Editing an antibody Fv against a bacterial phosphoribosyl-ATP pyrophosphatase

The target is phosphoribosyl-ATP pyrophosphatase, whose residues carry no prefix: MDENKISNKLNILNQIYSTIEKRKNNENDEDSYVSSLFNDGLEKIHSKIAEEAAESIEASSNGEREKIIYEYADLLFHMMVGLSFHNITLGDICNELDRRIGKKKKDYTLDE

The starting Fv, numbered sequentially along its heavy (H:) and light (L:) chains: VH: EVKLHQSGAELVNPGASVKISCKAPGYKSKLPVTEWVKQRPGHGLEWIGEIDSYLNLKNYNEKFKDKATFTADTSSNTAYMQLSSLTSDDSAVYYCAKLSFLYWGQGTTVTVSS VL: DIELTQSPSSMYASLGERVTITCKASQDIYKYLNWFQQKPGKSPKTLIYHADYLRDGVPSRFSGSGSGQDYSLIISSLEFEDMGIYYCLQYDESPFTFGGGTKLELK

Predicted complex (target, then binder):
């Protein structure tokens, strides 16, 4: 497995989050699904998170691999919209997860 | 087998434009990425590009960036591809696909009259 | 661009025969490869995805294998309805590209 390729793909989460922020602020003035979610408000965003969580569970039980990936990606996507609504970053989430595994000043280097 | 629904066949004059639609049935209408593919008679398949309707992000094959324009209507969950400045080389069957090419449309035949 | 080289370009095979079609990528595509069948005048039908996963509803005589640059589609026992053109597709890196196709005809 190419570790540089995996690292580059993980960096895409930051790019997606940044784009969600731009759509929240209407920076591009483009019609997008995400812009409509922010316009509809938090209740709609929560509804989508719950819906995607249920769809991910169903896909995991009896879906094809690509559908499982798609539904979990959709769940993660809508969770990032929810975080953006509250001005919470992916860094804030990583800090909490780091605290749980007991790393204090350790690097997050992926190692095999 | 589930098929995506594409708009019907087009017979058009050179220099005109055509707009092809792609819509998934049921829950598959929520799949944000639409792929577009060209197949000419006797030729192979060529990827034209894709659109992500969640972020309105578009990725074109360089060969088609001056030929194709992707849009999506979030209210109707429909993706569109517009082909401009049509020539005989644009006569082909055009397919949409979704979910990493697991679902395909029935195809839209475009014929550019000479 | 990632080139996909299919072999053979065409072949004749008998009912019940084991058929193998290969697809070689110009670089590692990390199993992001689909196999699909196309019959005359019809849209493509995906048979195998992510190199070796069988689509729901596709007969179990179809299978896929491979990793890195080398991939294969296998029909364990050829049936009459398996005639058509078979294509591989990589979706690892844009622009996504297709193999040249393998026309499978009954002997």
């Amino acid at each position: 497995m190419d570790e540089n390729k995996i690292s580059n793909k993980l960096n895409i989460l930051n790019q997606i989050y940044s784009t969600i922020e731009k759509r929240k602020n209407n920076e591009n003035d483009e019609d997008s699904y995400v812009s409509s979610l922010f316009n509809d408000g938090l209740e709609k965003i929560h509804s989508k998170i719950a819906e995607e969580a249920a769809e991910s569970i169903e896909a995991s039980s009896n879906g094809e691999r690509e559908k499982i990936i798609y539904e979990y990606a959709d769940l993660l996507f809508h969770m990032m919209v929810g975080l953006s609504f509250h001005n919470i970053t992916l860094g804030d989430i990583c800090n909490e997860l780091d605290r749980r595994i007991g790393k204090k000043k350790k690097d997050y280097t992926l190692d095999e | 087998e589930v098929k995506l629904h594409q708009s019907g066949a087009e017979l058009v004059n050179p220099g005109a434009s055509v707009k092809i639609s792609c819509k998934a049935p049921g829950y598959k209408s929520k799949l944000p990425v639409t792929e577009w593919v060209k197949q000419r008679p006797g030729h192979g398949l060529e990827w034209i590009g894709e659109i992500d309707s969640y972020l309105n992000l578009k990725n074109y094959n360089e060969k088609f960036k001056d030929k194709a324009t992707f849009t999506a209507d979030t209210s109707s969950n429909t993706a569109y591809m517009q082909l401009s400045s049509l020539t005989s080389d644009d006569s082909a069957v055009y397919y949409c696909a979704k979910l990493s090419f697991l679902y395909w449309g029935q195809g839209t035949t475009v014929t550019v009259s000479s | 661009d990632i080139e996909l080289t299919q072999s053979p370009s065409s072949m004749y095979a008998s009912l019940g025969e084991r058929v193998t079609i290969t697809c070689k990528a110009s670089q590692d595509i990390y199993k992001y490869l689909n196999w699909f069948q196309q019959k005359p005048g019809k849209s493509p039908k995906t048979l195998i995805y992510h190199a070796d996963y069988l689509r729901d509803g596709v007969p179990s005589r179809f299978s896929g294998s491979g990793s890195g640059q080398d991939y294969s589609l296998i029909i364990s026992s050829l049936e009459f309805e398996d005639m058509g053109i078979y294509y591989c597709l990589q979706y690892d890196e844009s622009p996504f590209t297709f193999g040249g196709g393998t026309k499978l005809e009954l002997k």

All structures and outcomes here come from a structure prediction model, and none has been tested experimentally.

Round 1. H:Tyr27→Arg replaces a CDR-H1 residue that grazes Lys67. H:Leu55→Lys replaces a CDR-H2 side chain nestled against Ile16, Thr19, Ile20, Val34 and Phe77, whose backbone hydrogen-bonds to Arg23. The pair is predicted to diminish binding sharply, and no reliable pose emerges. Placing a charge in that largely hydrophobic pocket is the likelier culprit.

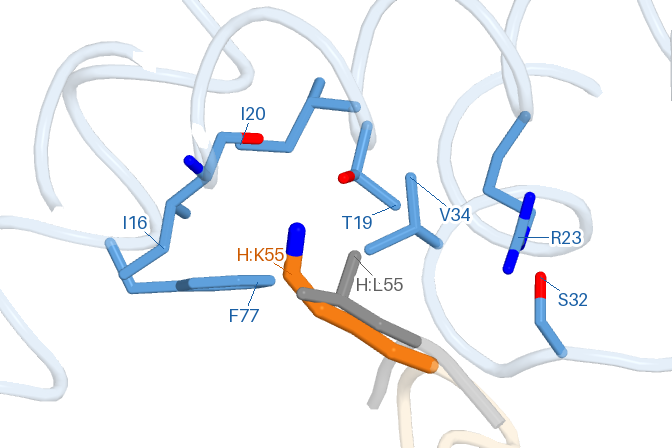
H:Leu55→Lys, overlaid on the parent's pose near Ile16, Ile20, Val34 and Phe77, with the old side chain gray, the new one orange and target residues blue. The close-ups each come from a single predicted structure, whose polar contacts are dashed; the discussion ignores those that don't recur across predictions.

Round 2. H:Lys30→Tyr alters a CDR-H1 residue salt-bridged to Glu55, and H:Leu55→Glu changes the same pocket leucine. The calculation strongly disfavors the variant and cannot place it with confidence. Burying a carboxylate is probably costly, and tyrosine cannot replace the ion pair.

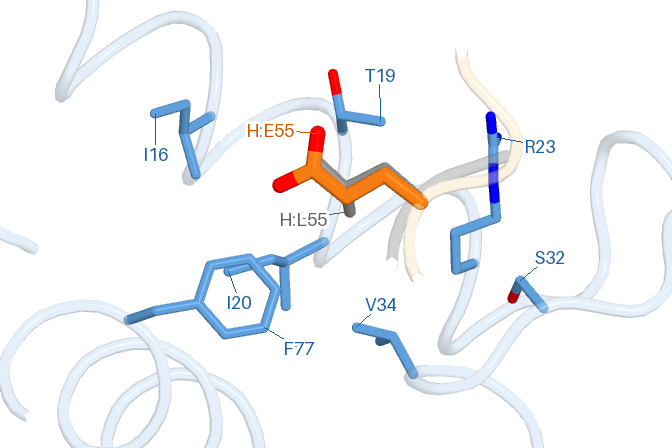
H:Leu55→Glu, overlaid on the parent's pose among Ile16, Ile20, Val34 and Phe77.

Round 3. H:Tyr54→Trp enlarges a CDR-H2 ring that lies against Tyr33, Asp74, Phe77 and His78, with a hydrogen bond to Asp74 and a backbone bond to Val34. H:Leu102→Glu changes a CDR-H3 residue resting on Glu66. The modelled interaction gets much weaker, with no dependable pose. The indole may fit poorly, and the new acid may repel Glu66.

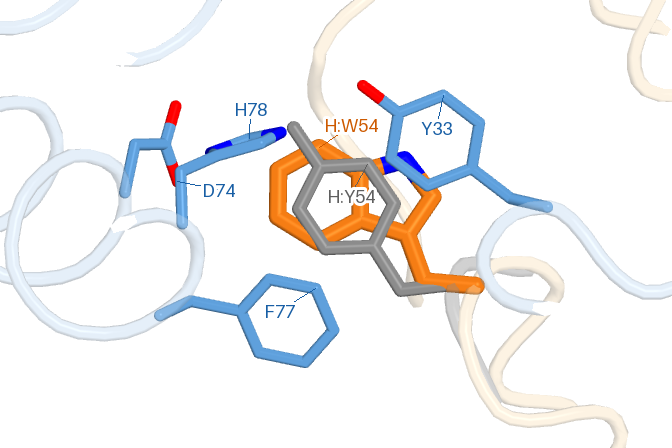
H:Tyr54→Trp beside Tyr33, Asp74, Phe77 and His78.

Round 4. H:Pro32→Gln changes a CDR-H1 contact with Tyr70. L:Asp56→Lys reverses a CDR-L2 charge that sits against Glu64 and hydrogen-bonds to it through the backbone. The calculation disfavors the pair, and the pose becomes uncertain. Lysine ought to suit Glu64, so losing the proline's rigidity and packing is one possible explanation.

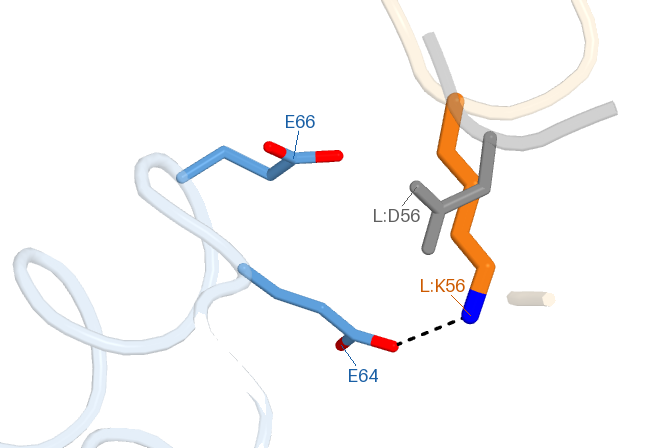
L:Asp56→Lys near Glu64 and Glu66.

Round 5. H:Ser53→His and H:Ser100→Gly replace two serines at the margins, the first brushing Ser32 and Tyr33, the second Glu66. Predicted binding is essentially unchanged, and the parent sequence stays. H:His53 makes a backbone-to-backbone hydrogen bond with Tyr33, which needs no particular side chain, while H:Gly100 has no lasting contact.

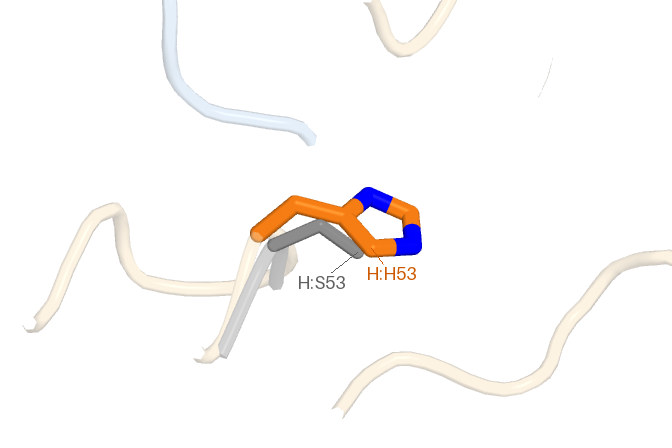
H:Ser53→His, with no target residue near enough to be drawn.

Round 6. H:Asn56→Leu changes a CDR-H2 residue that skims Arg23, Glu30, Asp31 and Ser32. L:Tyr91→Lys changes a CDR-L3 residue hydrogen-bonded to Glu66. Together they are predicted to boost binding, and both enter the parent sequence. H:Leu56 settles against the target loop at Glu30 and Ser32, and L:Lys91 forms a salt bridge with Glu66, although L:Tyr30 loses a hydrogen bond to Asp2. Either the closer packing or the complementary charge could explain the gain.

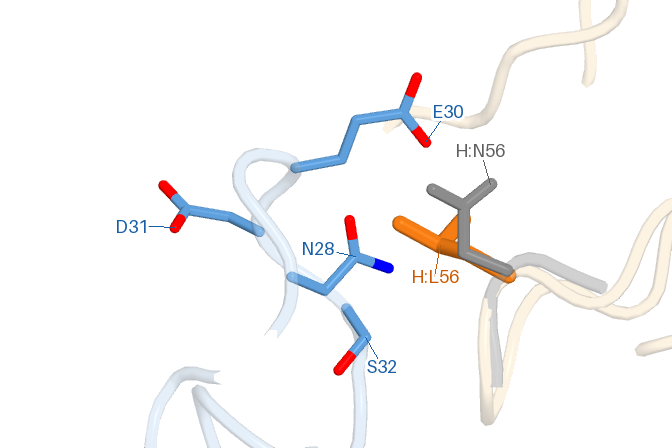
H:Asn56→Leu beside Asn28, Glu30, Asp31 and Ser32.

Round 7. H:Leu55→Trp puts a bulky ring in place of the leucine between Ile20, Val34 and Phe77, while L:Tyr53→Thr shortens a CDR-L2 residue lying on Arg65. The result is strongly disfavored by the calculation, and no trustworthy pose is found. Hydrophobicity alone may not satisfy the pocket, and threonine offers Arg65 no aromatic face.

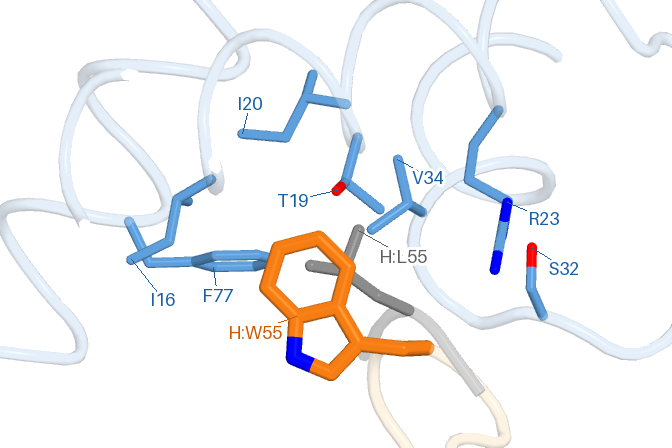
H:Leu55→Trp among Ile16, Ile20, Arg23, Val34 and Phe77.

Round 8. H:Lys30→Glu reverses a charge that, in the current parent, lies close to Lys48. L:Tyr49→Lys replaces a framework ring that covers Glu64, Arg65 and Glu66 and hydrogen-bonds to the Arg65 backbone. The modelled interaction gets weaker. Both new residues make salt bridges, H:Glu30 with Lys48 and L:Lys49 with Glu66. But H:Glu30 also approaches Glu51, Glu52 and Glu55, and L:Lys49 touches only Glu66, so repulsion and lost packing probably outweigh the new pairs.

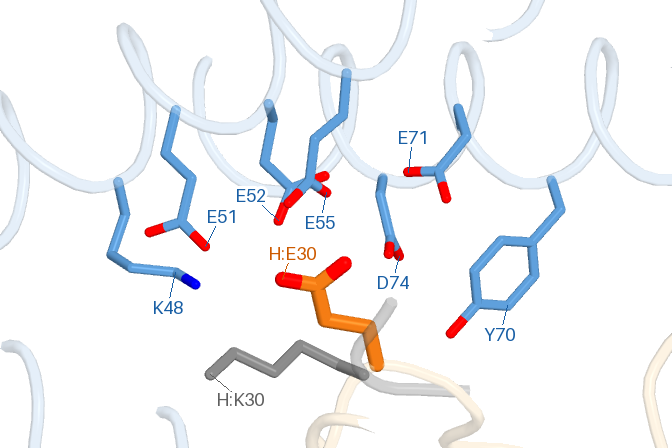
H:Lys30→Glu near Lys48, Glu51, Glu52 and Glu55.

Round 9. L:Tyr30→Glu changes a CDR-L1 residue resting on Met1 and Lys5, and L:Arg55→Lys changes a CDR-L2 residue packed and salt-bridged against Glu64. The edits are predicted to diminish binding. L:Glu30 keeps both contacts and H:Leu57 picks up Thr19, but L:Lys55 hardly reaches Glu64. This suggests that arginine's length and broad guanidinium matter as well as its charge.

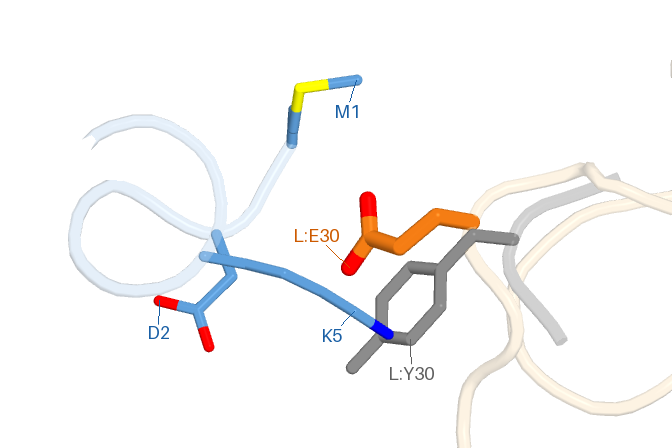
L:Tyr30→Glu beside Met1, Asp2 and Lys5.

Round 10. L:Arg55→Tyr again replaces the partner of Glu64, and L:Asp92→Gln neutralizes a CDR-L3 residue paired with Lys5. The modelled interaction becomes far weaker. L:Tyr55 still leans on Glu64, but L:Gln92 only brushes Lys5 and Lys9. L:Tyr49 gains a hydrogen bond to Glu64 as L:Asp56 stops packing there. Losing two salt bridges at once is the probable cause.

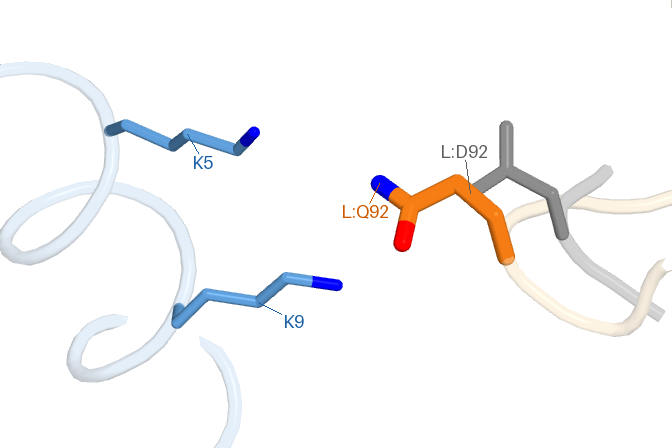
L:Asp92→Gln near Lys5 and Lys9.

Round 11. H:Tyr54→Trp and H:Leu55→Phe enlarge the neighbors that meet Phe77, one from the Tyr33 and His78 side and the other from the Ile16 and Ile20 side. The calculation disfavors this heavily. H:Phe55 keeps the leucine's contacts and adds packing on Arg23. H:Trp54 loses His78 and the Asp74 hydrogen bond, and a backbone bond from H:Val33 to Tyr70 also goes. The larger rings may keep the heavy chain from seating properly.

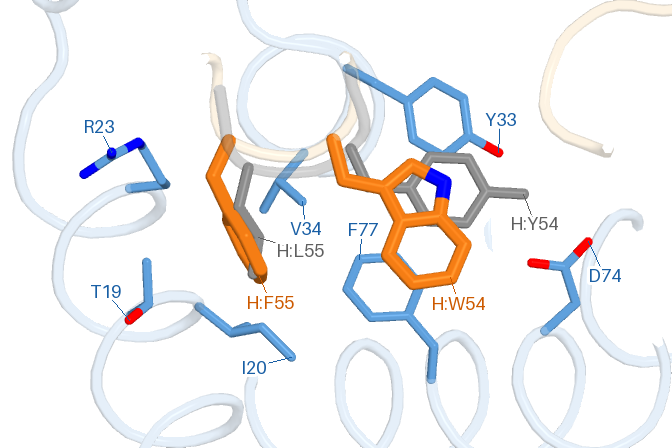
H:Tyr54→Trp and H:Leu55→Phe against Ile20, Arg23, Tyr33, Val34, Asp74 and Phe77.

Round 12. H:Leu102→Phe enlarges the CDR-H3 residue on Glu66, and L:Tyr30→Asp shortens the one on Met1 and Lys5. The modelled interaction gets stronger, and both edits join the parent sequence. H:Phe102 spreads across Glu64, Glu66 and Lys67. Nearby, H:Ser100 now packs against and hydrogen-bonds to Glu66, and H:Tyr103 bonds to Lys67. L:Asp30 scarcely meets Met1, so a better-seated CDR-H3 is the more plausible reason, though neither edit is tested alone.

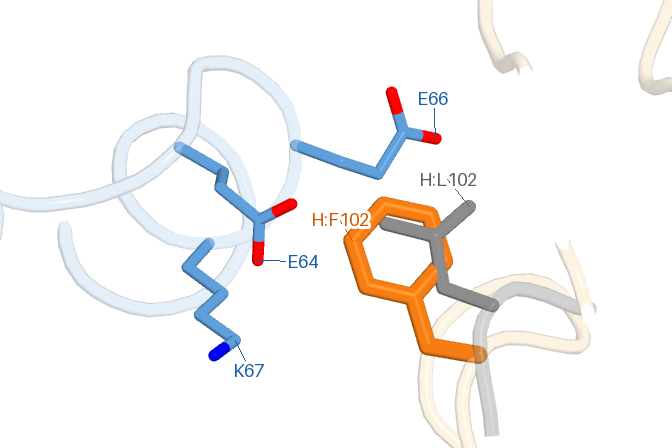
H:Leu102→Phe against Glu64, Glu66 and Lys67.

Round 13. H:Leu57→Arg changes a CDR-H2 residue in faint contact with Ile16, Thr19 and Arg23, and L:Tyr53→Glu replaces the ring on Arg65. Binding is predicted to diminish. H:Arg57 only grazes Ile16, and H:Leu55 loses its packing on that residue. L:Glu53 lies against Arg65 without forming a salt bridge. A charge at the pocket's rim may unsettle it, with no ion pair to make up for the lost ring.

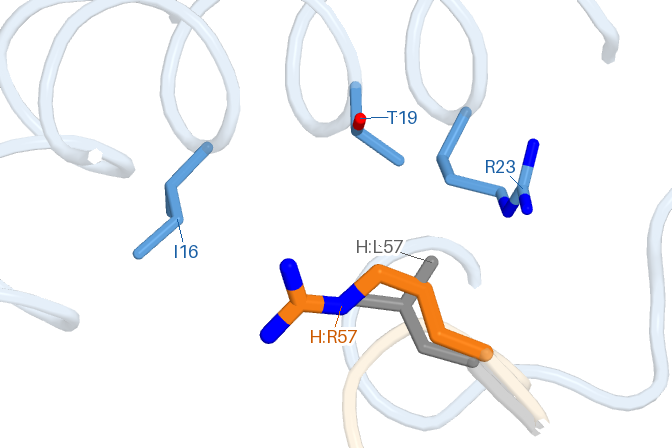
H:Leu57→Arg near Ile16, Thr19 and Arg23.

Round 14. H:Leu31→Asn makes a CDR-H1 contact with Tyr70 polar, and H:Leu56→Asn restores the original residue where leucine meets Glu30 and Ser32. The pair is disfavored by the calculation. H:Asn31 stays on Tyr70, but H:Pro32 loses it, and H:Asn56 returns to glancing contacts. Nonpolar packing seems useful at one or both sites.

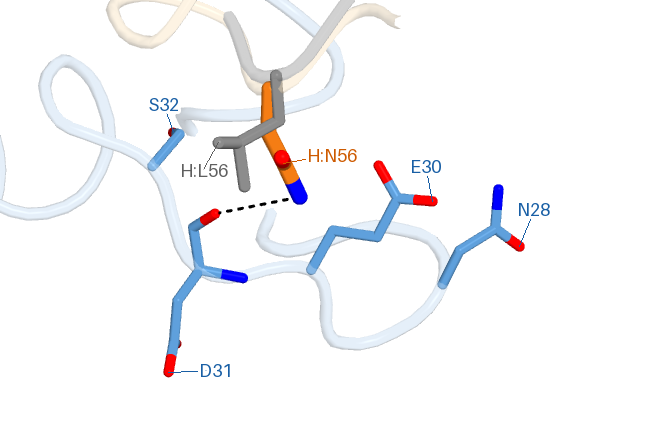
H:Leu56→Asn beside Asn28, Glu30, Asp31 and Ser32.

Round 15. H:Leu55→Ala trims the pocket leucine to a methyl group, and L:Arg55→Phe replaces the arginine that pairs with Glu64 and now lies near Lys67. Predicted binding diminishes steeply, and the pose is unresolved. Alanine presumably leaves the pocket unfilled, while phenylalanine cannot form the salt bridge.

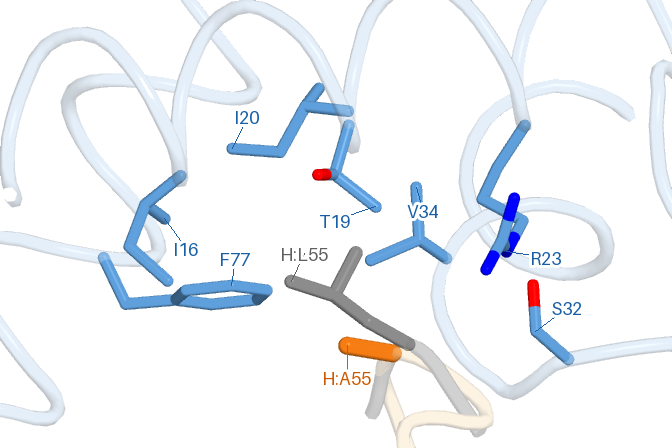
H:Leu55→Ala, overlaid on the parent's pose among Ile16, Ile20, Val34 and Phe77.

The best design is the parent sequence from round 12, carrying H:Asn56→Leu, H:Leu102→Phe, L:Tyr30→Asp and L:Tyr91→Lys. It is predicted to bind far better than the start, with moderate confidence in the modelled interface.

Its sequence is: VH: EVKLHQSGAELVNPGASVKISCKAPGYKSKLPVTEWVKQRPGHGLEWIGEIDSYLLLKNYNEKFKDKATFTADTSSNTAYMQLSSLTSDDSAVYYCAKLSFFYWGQGTTVTVSS VL: DIELTQSPSSMYASLGERVTITCKASQDIDKYLNWFQQKPGKSPKTLIYHADYLRDGVPSRFSGSGSGQDYSLIISSLEFEDMGIYYCLQKDESPFTFGGGTKLELK

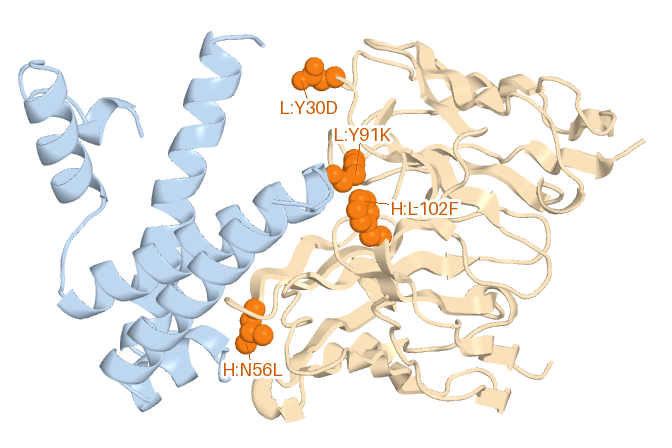
The final complex, with the target pale blue, the binder pale orange and the changed side chains as orange spheres.

Because all edits come in pairs, preferences at single positions are inferences. The predictions favor a medium-sized aliphatic residue at H:55 in the pocket of Ile16, Ile20, Val34 and Phe77, flanked by tyrosine at H:54 and leucine at H:56. Every variant with a charged, aromatic or tiny residue at H:55 fares much worse, as do both with tryptophan at H:54. Tyr70 appears to want the nonpolar surfaces of H:Leu31, H:Pro32 and H:Leu99.

Along Glu64 to Lys67, the predictions favor rings at H:102, L:49 and L:53, together with arginine at L:55 for Glu64 and lysine at L:91 for Glu66. They argue against acids at H:30 or H:102, where target glutamates lie close, against arginine at the pocket's rim, and against trading a well-packed ring for a charge simply because an opposite charge is nearby.